Nanobody design against a Flavobacterium GTP-binding protein

The site on this Flavobacterium GTP-binding protein is largely helical, with aromatic and aliphatic side chains interspersed among charged and polar ones. A binder has to cover the greasy surface without stranding the polar groups it takes away from water.

Target sequence: MIKKDKPDNVVFSSEHGYNASLLPYATSVGAPVIKADDLAGWKGMGLNKVKKEFESKFNELKMQYQDLIEEFQWNELVYNARFSFEPIVGEIYHLYKDADGFDFLSLIGPKEWNKEHIATFRLNSDKKWILIN

Starting nanobody sequence: EVQLQESGGGLVQAGGSLRLSCAASGRTSSIRNMGWFRQAPGKEREFVAEIGRLGLYQYYADSVKGRFTISRDNAKNTVYLQMNSLKPEDTAVYYCAADPGWFGGADYWGQGTQVTVSS

Backbone model:
């Protein structure tokens, strides 16, 4: 558990509560007093290296988390869209927005007509919609 | 590699609106999330908003929720920040960021655009 009143800067001790609202981007830290000797320099270099490694790991976790959130959201978007057919596993379907602002799903590709295309998906065997770029 | 260029800053009266744009160029295919940060004079840079690759996922700092809206147009490699109901405390240099991390870093930053809100 760690500082939460002051956004921001640089050098870090332990922290937590990684709410997606993002912790400080710049931080004030109570850095250790550096005594003028080689050991203090060695410790400072070591701490910086460790901090960079943990920052890299947390950024990877953030990307994985955000990928999962986006995947859930587009699945929700497709399942809430209008369609009166049962999609076939493995087939490709296209999501559009109609003139009234409602979403609908179609087999017809975006090059075959002039509709507002949102995205293209394939249905997998777990009933999950996979985004196709 | 990637260059980010903000535009749309300026002077506006309190209660007014302003729309910022950030155009990305270079190796833009590696960019996933885009975000906006801001820095007032004498203060640390703070998070404002972030948007996911498809634009379905948005996060906002509590101080701007309900007033600011982030959006993106992937065909133009451009992200937008619509700022409504502006307050003097929104005065800052606004920075565009590509793939921001949780610790205040990002892979790429723009040069910033000034927003000034007069009372």
């Amino acid at each position: 558990m760690i500082k939460k009143d002051k956004p921001d800067n640089v050098v870090f001790s332990s922290e937590h509560g990684y709410n997606a609202s993002l912790l400080p981007y710049a931080t004030s830290v109570g850095a250790p007093v550096i005594k003028a000797d080689d050991l203090a320099g060695w410790k400072g270099m070591g701490l910086n290296k460790v901090k960079k490694e943990f920052e890299s790991k947390f950024n990877e976790l953030k990307m994985q988390y955000q990928d999962l959130i986006e995947e859930f959201q587009w699945n929700e978007l497709v399942y809430n869209a209008r369609f009166s057919f049962e999609p076939i596993v493995g087939e490709i379907y296209h999501l559009y927005k109609d003139a009234d602002g409602f979403d609908f799903l179609s087999l017809i590709g975006p090059k075959e007509w002039n509709k507002e295309h949102i995205a293209t998906f394939r249905l997998n065997s777990d009933k999950k919609w996979i985004l196709i770029n | 590699e990637v260059q980010l260029q903000e535009s749309g800053g300026g002077l506006v009266q309190a209660g007014g609106s302003l729309r910022l744009s950030c155009a990305a160029s270079g190796r833009t295919s590696s960019i996933r999330n885009m975000g906006w940060f801001r820095q007032a004079p004498g203060k640390e840079r703070e998070f404002v908003a972030e948007i996911g690759r498809l634009g379905l996922y948005q996060y906002y700092a509590d101080s701007v929720k309900g007033r600011f809206t982030i959006s993106r147009d992937n065909a133009k490699n451009t992200v937008y920040l619509q700022m409504n109901s502006l307050k003097p405390e929104d005065t800052a240099v606004y920075y565009c960021a590509a793939d921001p991390g949780w610790f205040g870093g990002a892979d790429y930053w723009g040069q910033g655009t000034q927003v000034t809100v007069s009372s």

Nothing here is measured: the structures are computed, and every verdict on binding is a prediction drawn from them. Residues are numbered sequentially along each chain, without an antibody scheme. Each step edits the best nanobody so far, called the baseline. The starting design has no reliable placement on the target.

The first step changes D to G at position 99, W to L at position 102 and F to V at position 103, and it underperforms in silico. Neither version of this CDR3 loop is placed reliably, so contacts cannot explain the result.

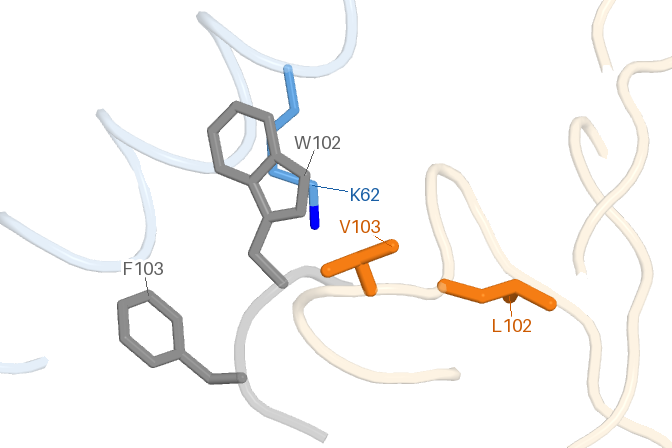
The edits W to L at position 102 and F to V at position 103 near target K62, with the old binder overlaid on the new pose, old side chains gray, new ones orange and target residues blue. These views use one predicted model apiece and draw its polar contacts as dashes; the discussion ignores those that don't recur across predictions.

Pairing D to G at position 99 with W to F at position 102 gives a poorer predicted binder. The pose remains uncertain, and the two CDR3 edits cannot be judged separately.

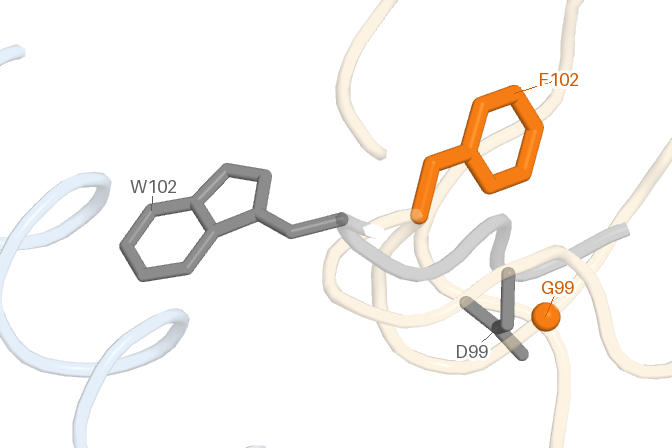
The edits at positions 99 and 102, old binder overlaid on the new pose, with no target residue close enough to draw.

In CDR2, L to V at position 54 with G to H at position 55 comes out behind in the prediction. Again there are no dependable contacts to read, and the starting design remains the baseline.

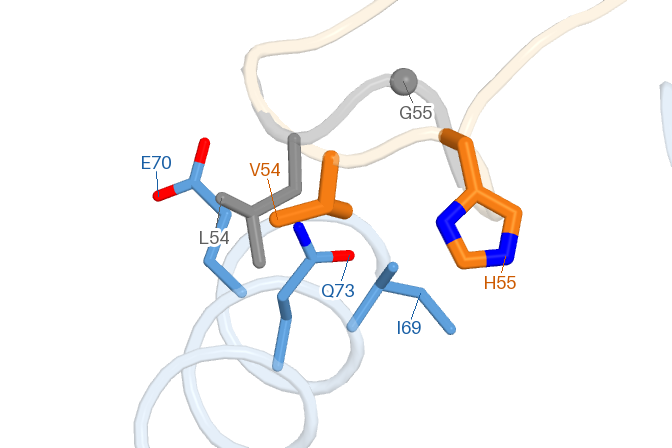
The edits at positions 54 and 55 near target I69, E70 and Q73, old binder overlaid on the new pose.

Changing P to V at position 100 and F to V at position 103 yields a far better predicted binder. A credible pose appears, in which the backbone of binder V100 hydrogen-bonds to target K62. Binder V103 rests against target P7, E55 and F58 and makes a backbone hydrogen bond with N59. Removing proline may free CDR3 to fit the helix, and valine may fit where a ring does not, but neither edit is tested alone. Both enter the baseline.

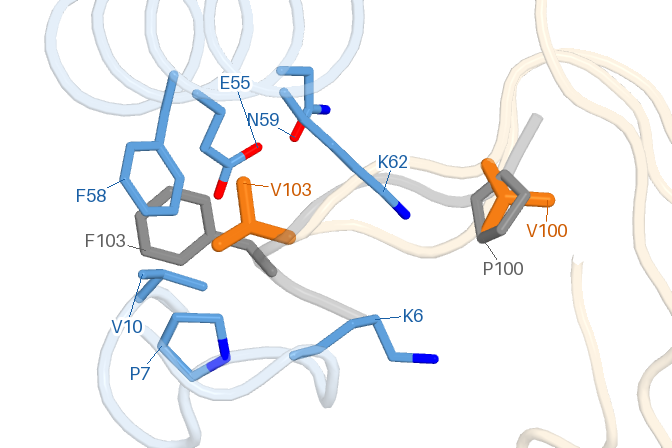
The valine edits at positions 100 and 103 beside target P7, E55, F58, N59 and K62.

The next step combines L to F at position 56, D to N at position 99 and V to I at position 100, and it outperforms the baseline in silico. In CDR2, L56 lies against target Q73 and W74, whereas F56 covers E70, W74 and L77, keeping the backbone bond to E70. Binder position 99 still only grazes target M63, and position 100 keeps its bond to K62.

The pose shifts too: binder N33 gains packing against target Q66, while binder L54 loses its packing on E70 and its bond to W74. The new ring plausibly suits this hydrophobic patch, though the credit cannot be divided. All three edits carry forward.

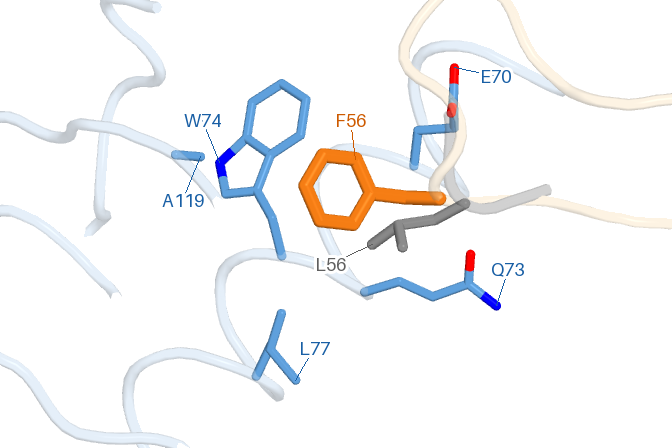
The edit L to F at position 56 among target E70, Q73, W74, L77 and A119.

On its own, W to F at position 102 underperforms in silico. The CDR3 tryptophan spans target F58, L61, K62 and Y65. Phenylalanine keeps F58, K62 and the backbone bond to N59 but misses L61 and Y65, suggesting that the larger ring's reach matters.

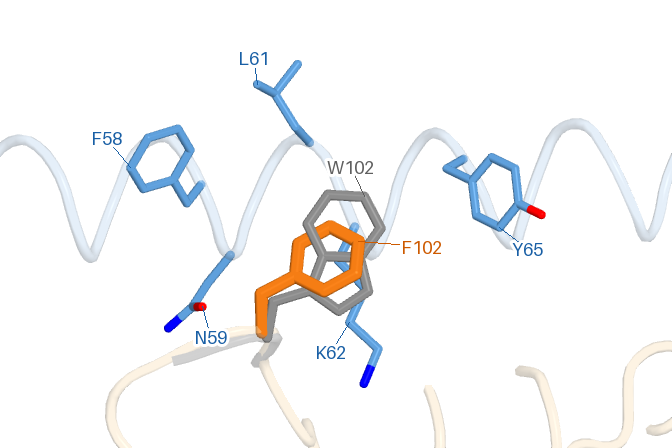
The edit W to F at position 102 against target F58, N59, L61, K62 and Y65.

With V to H at position 103, the design falls behind in the prediction. Valine's contacts with target E55, F58 and N59 give way to no stable contact, and binder W102 loses target Y65. A larger, more polar ring seems to fit poorly and disturb its neighbor.

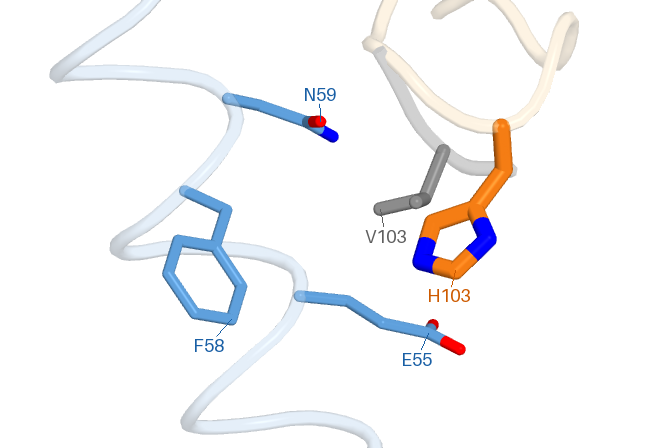
The edit V to H at position 103 near target E55, F58 and N59.

Together, W to F at position 102 and V to H at position 103 make a poorer predicted binder. Phenylalanine again gives up target L61 and Y65, and histidine merely brushes E55. Neither edit rescues the other.

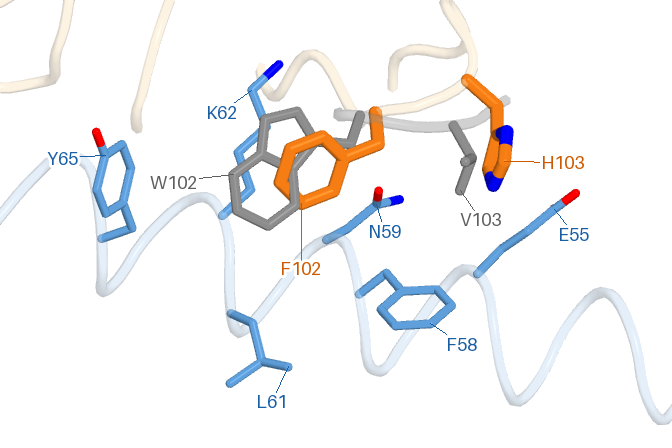
The edits at positions 102 and 103 beside target E55, F58, L61, K62 and Y65.

Combining W to F at position 102 with D to S at position 107 also underperforms in silico. The same ring contacts disappear, along with binder N33's packing against target Q66. Position 107 in CDR3 has no lasting target contact in either form, so the smaller ring is probably explanation enough.

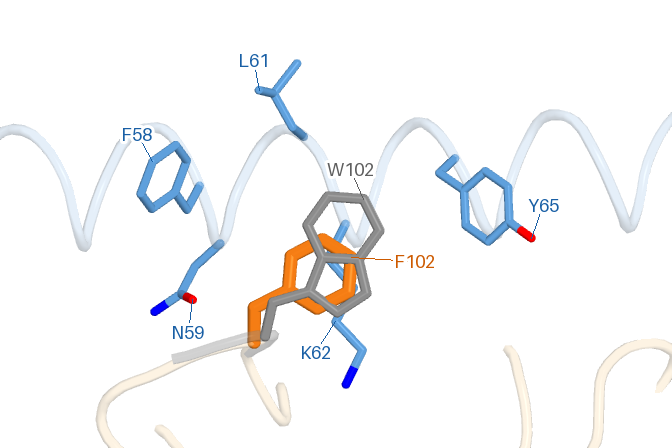
The edit W to F at position 102 with target F58, N59, L61, K62 and Y65.

The edit G to N at position 101 comes out far behind in the prediction. Its backbone bond to target K62 survives, but binder W102 loses its packing on L61 and K62, and binder N33 its packing on Q66. Glycine may permit a CDR3 shape that seats the tryptophan.

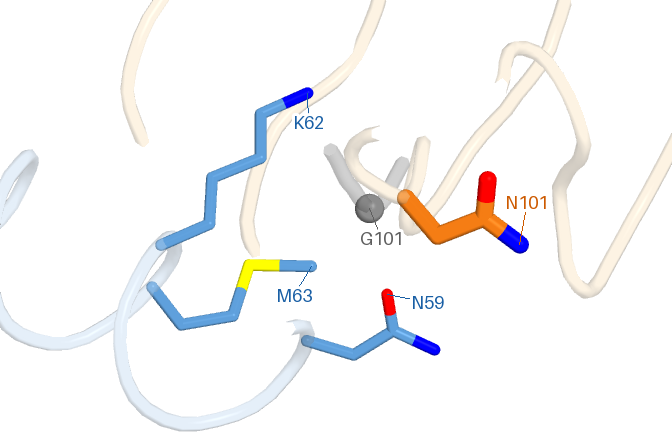
The edit G to N at position 101 near target N59, K62 and M63.

Making I to V at position 100, W to F at position 102 and V to H at position 103 gives a far poorer predicted binder. In the baseline these residues engage the target helix from E55 to Y65, but the variant cannot be placed with confidence. The latter two edits cost less as a pair, hinting that isoleucine helps, although its backbone bond does not explain how.

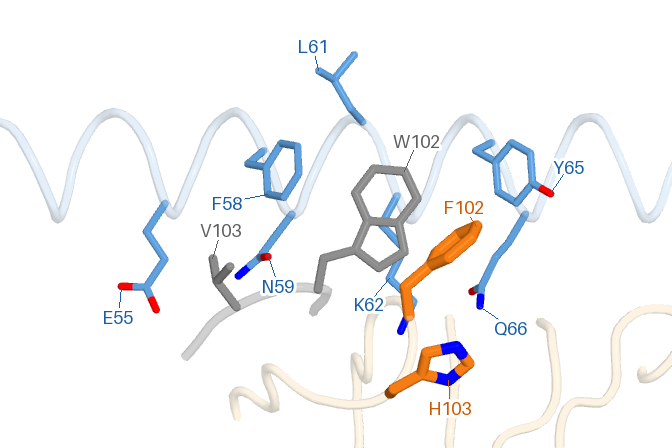
The edits at positions 102 and 103, overlaid on the baseline pose near target E55, F58, K62 and Y65.

A step with E to N at position 50, Y to K at position 57 and G to L at position 101 underperforms heavily in silico. No trustworthy pose remains. The edits remove the CDR2 acid that pairs with target K62, the CDR2 ring lying on target Q66, I69 and E70, and the CDR3 glycine. Any of these losses could contribute.

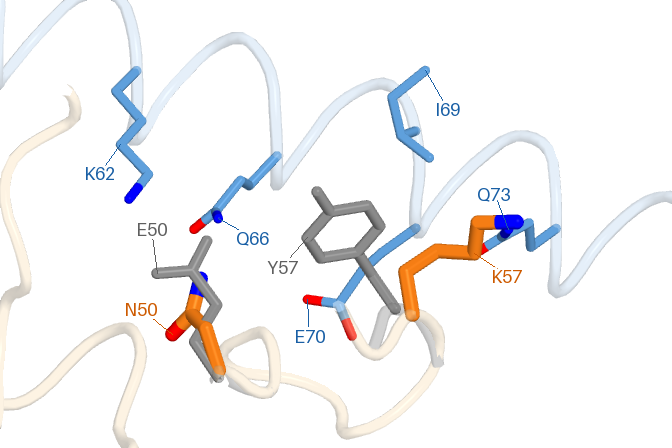
The edits at positions 50 and 57, overlaid on the baseline pose near target K62, Q66, I69 and E70.

Changing G to Y at position 101 produces a poorer predicted binder. Tyrosine keeps the backbone bond to target K62 and adds packing on N59, but the pose moves. Binder F56 loses target L77, binder W102 its bond to N59, and binder V103 its contact with E55. Tyrosine costs less than the smaller asparagine, so loop geometry seems a likelier cause than bulk alone.

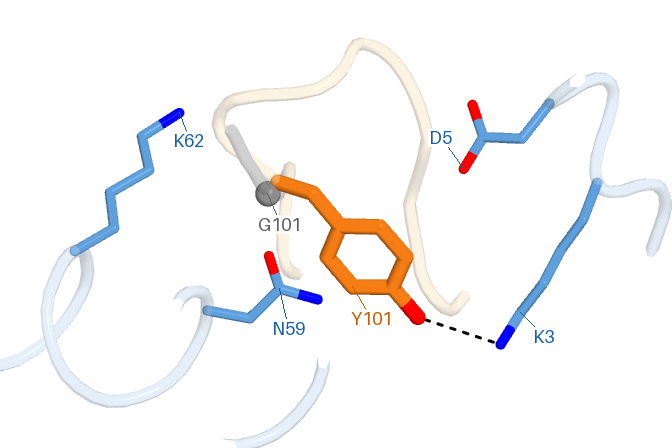
The edit G to Y at position 101 near target K3, D5, N59 and K62, old binder overlaid on the new pose.

With N to Q at position 33, G to Y at position 101 and W to D at position 102, the design lands far behind in the prediction. Its placement becomes uncertain. In the baseline, N33 in CDR1 touches target M63 and hydrogen-bonds to Q66, while W102 covers a largely hydrophobic patch. A small acid is probably a poor substitute for that ring, though its effect is not isolated.

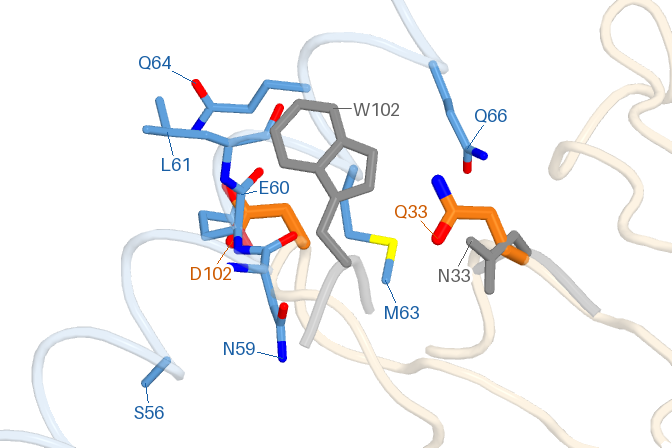
The edits at positions 33 and 102, overlaid on the baseline pose near target N59, L61, M63 and Q66.

Alone, E to K at position 50 makes a far poorer predicted binder. Glutamate forms a salt bridge with target K62 and a hydrogen bond with Q66, whereas the lysine variant finds no convincing pose. The reversal likely replaces attraction to K62 with repulsion.

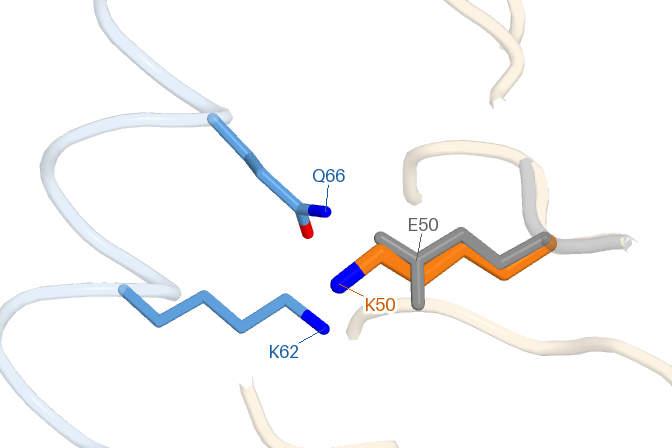
The edit E to K at position 50, overlaid on the baseline pose beside target K62 and Q66.

The edit L to Y at position 54 comes out ahead in the prediction. Tyrosine retains leucine's contacts with target W74 and L131 and the backbone bond to E70, and it adds packing against E70. The broader ring apparently outweighs the loss of binder R53's salt bridge to target D67 and binder N33's packing on Q66. This design becomes the baseline.

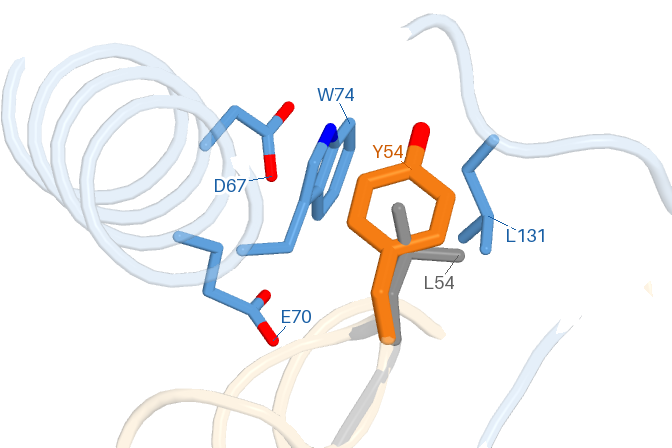
The edit L to Y at position 54 near target D67, E70, W74 and L131, old binder overlaid on the new pose.

Changing N to S at position 33 and Y to F at position 57 underperforms in silico. Serine only skims target K62, M63 and Q66, losing asparagine's hydrogen bond to Q66, and binder G101 loses its bond to K62. Phenylalanine keeps tyrosine's contacts and adds target I69. The shortened residue 33 is therefore the likelier cause, although the edits are not separated.

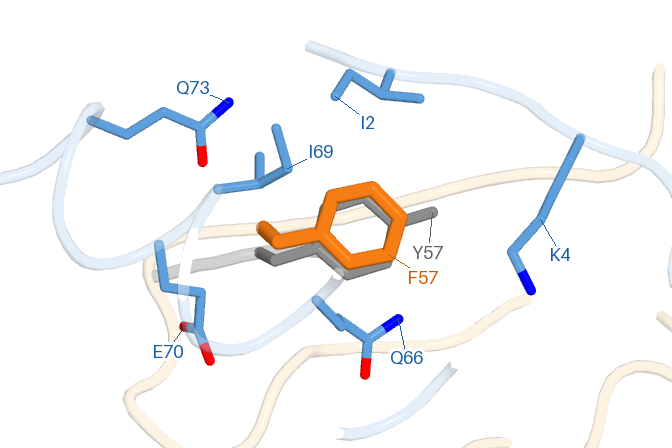
The edit Y to F at position 57 beside target Q66, I69, E70 and Q73.

The best design overall differs from the start by Y54, F56, N99, I100 and V103. It is a far better predicted binder than the starting nanobody, with moderate confidence in its modeled interface.

Final sequence: EVQLQESGGGLVQAGGSLRLSCAASGRTSSIRNMGWFRQAPGKEREFVAEIGRYGFYQYYADSVKGRFTISRDNAKNTVYLQMNSLKPEDTAVYYCAANIGWVGGADYWGQGTQVTVSS

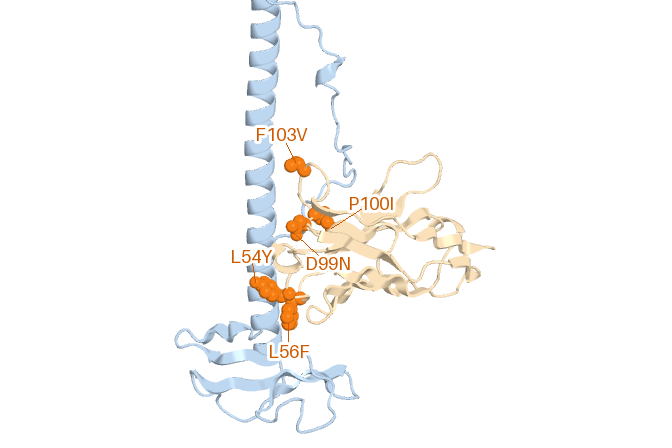
The final complex, with the target pale blue, the binder pale orange and side chains that differ from the start as orange spheres.

The predictions favor a binder that covers two hydrophobic patches and satisfies the polar residues between them. At one end, aromatic residues at binder positions 54 and 56 cover target W74, L77 and L131, while the backbone of positions 53 to 57 hydrogen-bonds to target E70. At the other, tryptophan at 102 spans target F58, L61, K62 and Y65, with a compact valine at 103, glycine at 101 and isoleucine at 100. In between, binder E50 pairs with target K62, binder N33 bonds to target Q66, and binder R32, never edited, forms salt bridges with target E60 and D67.

The predictions argue against a positive charge at 50, replacing the glycine at 101, a smaller residue at 102 and histidine at 103. They also favor judging any new contact by what it costs elsewhere in the interface.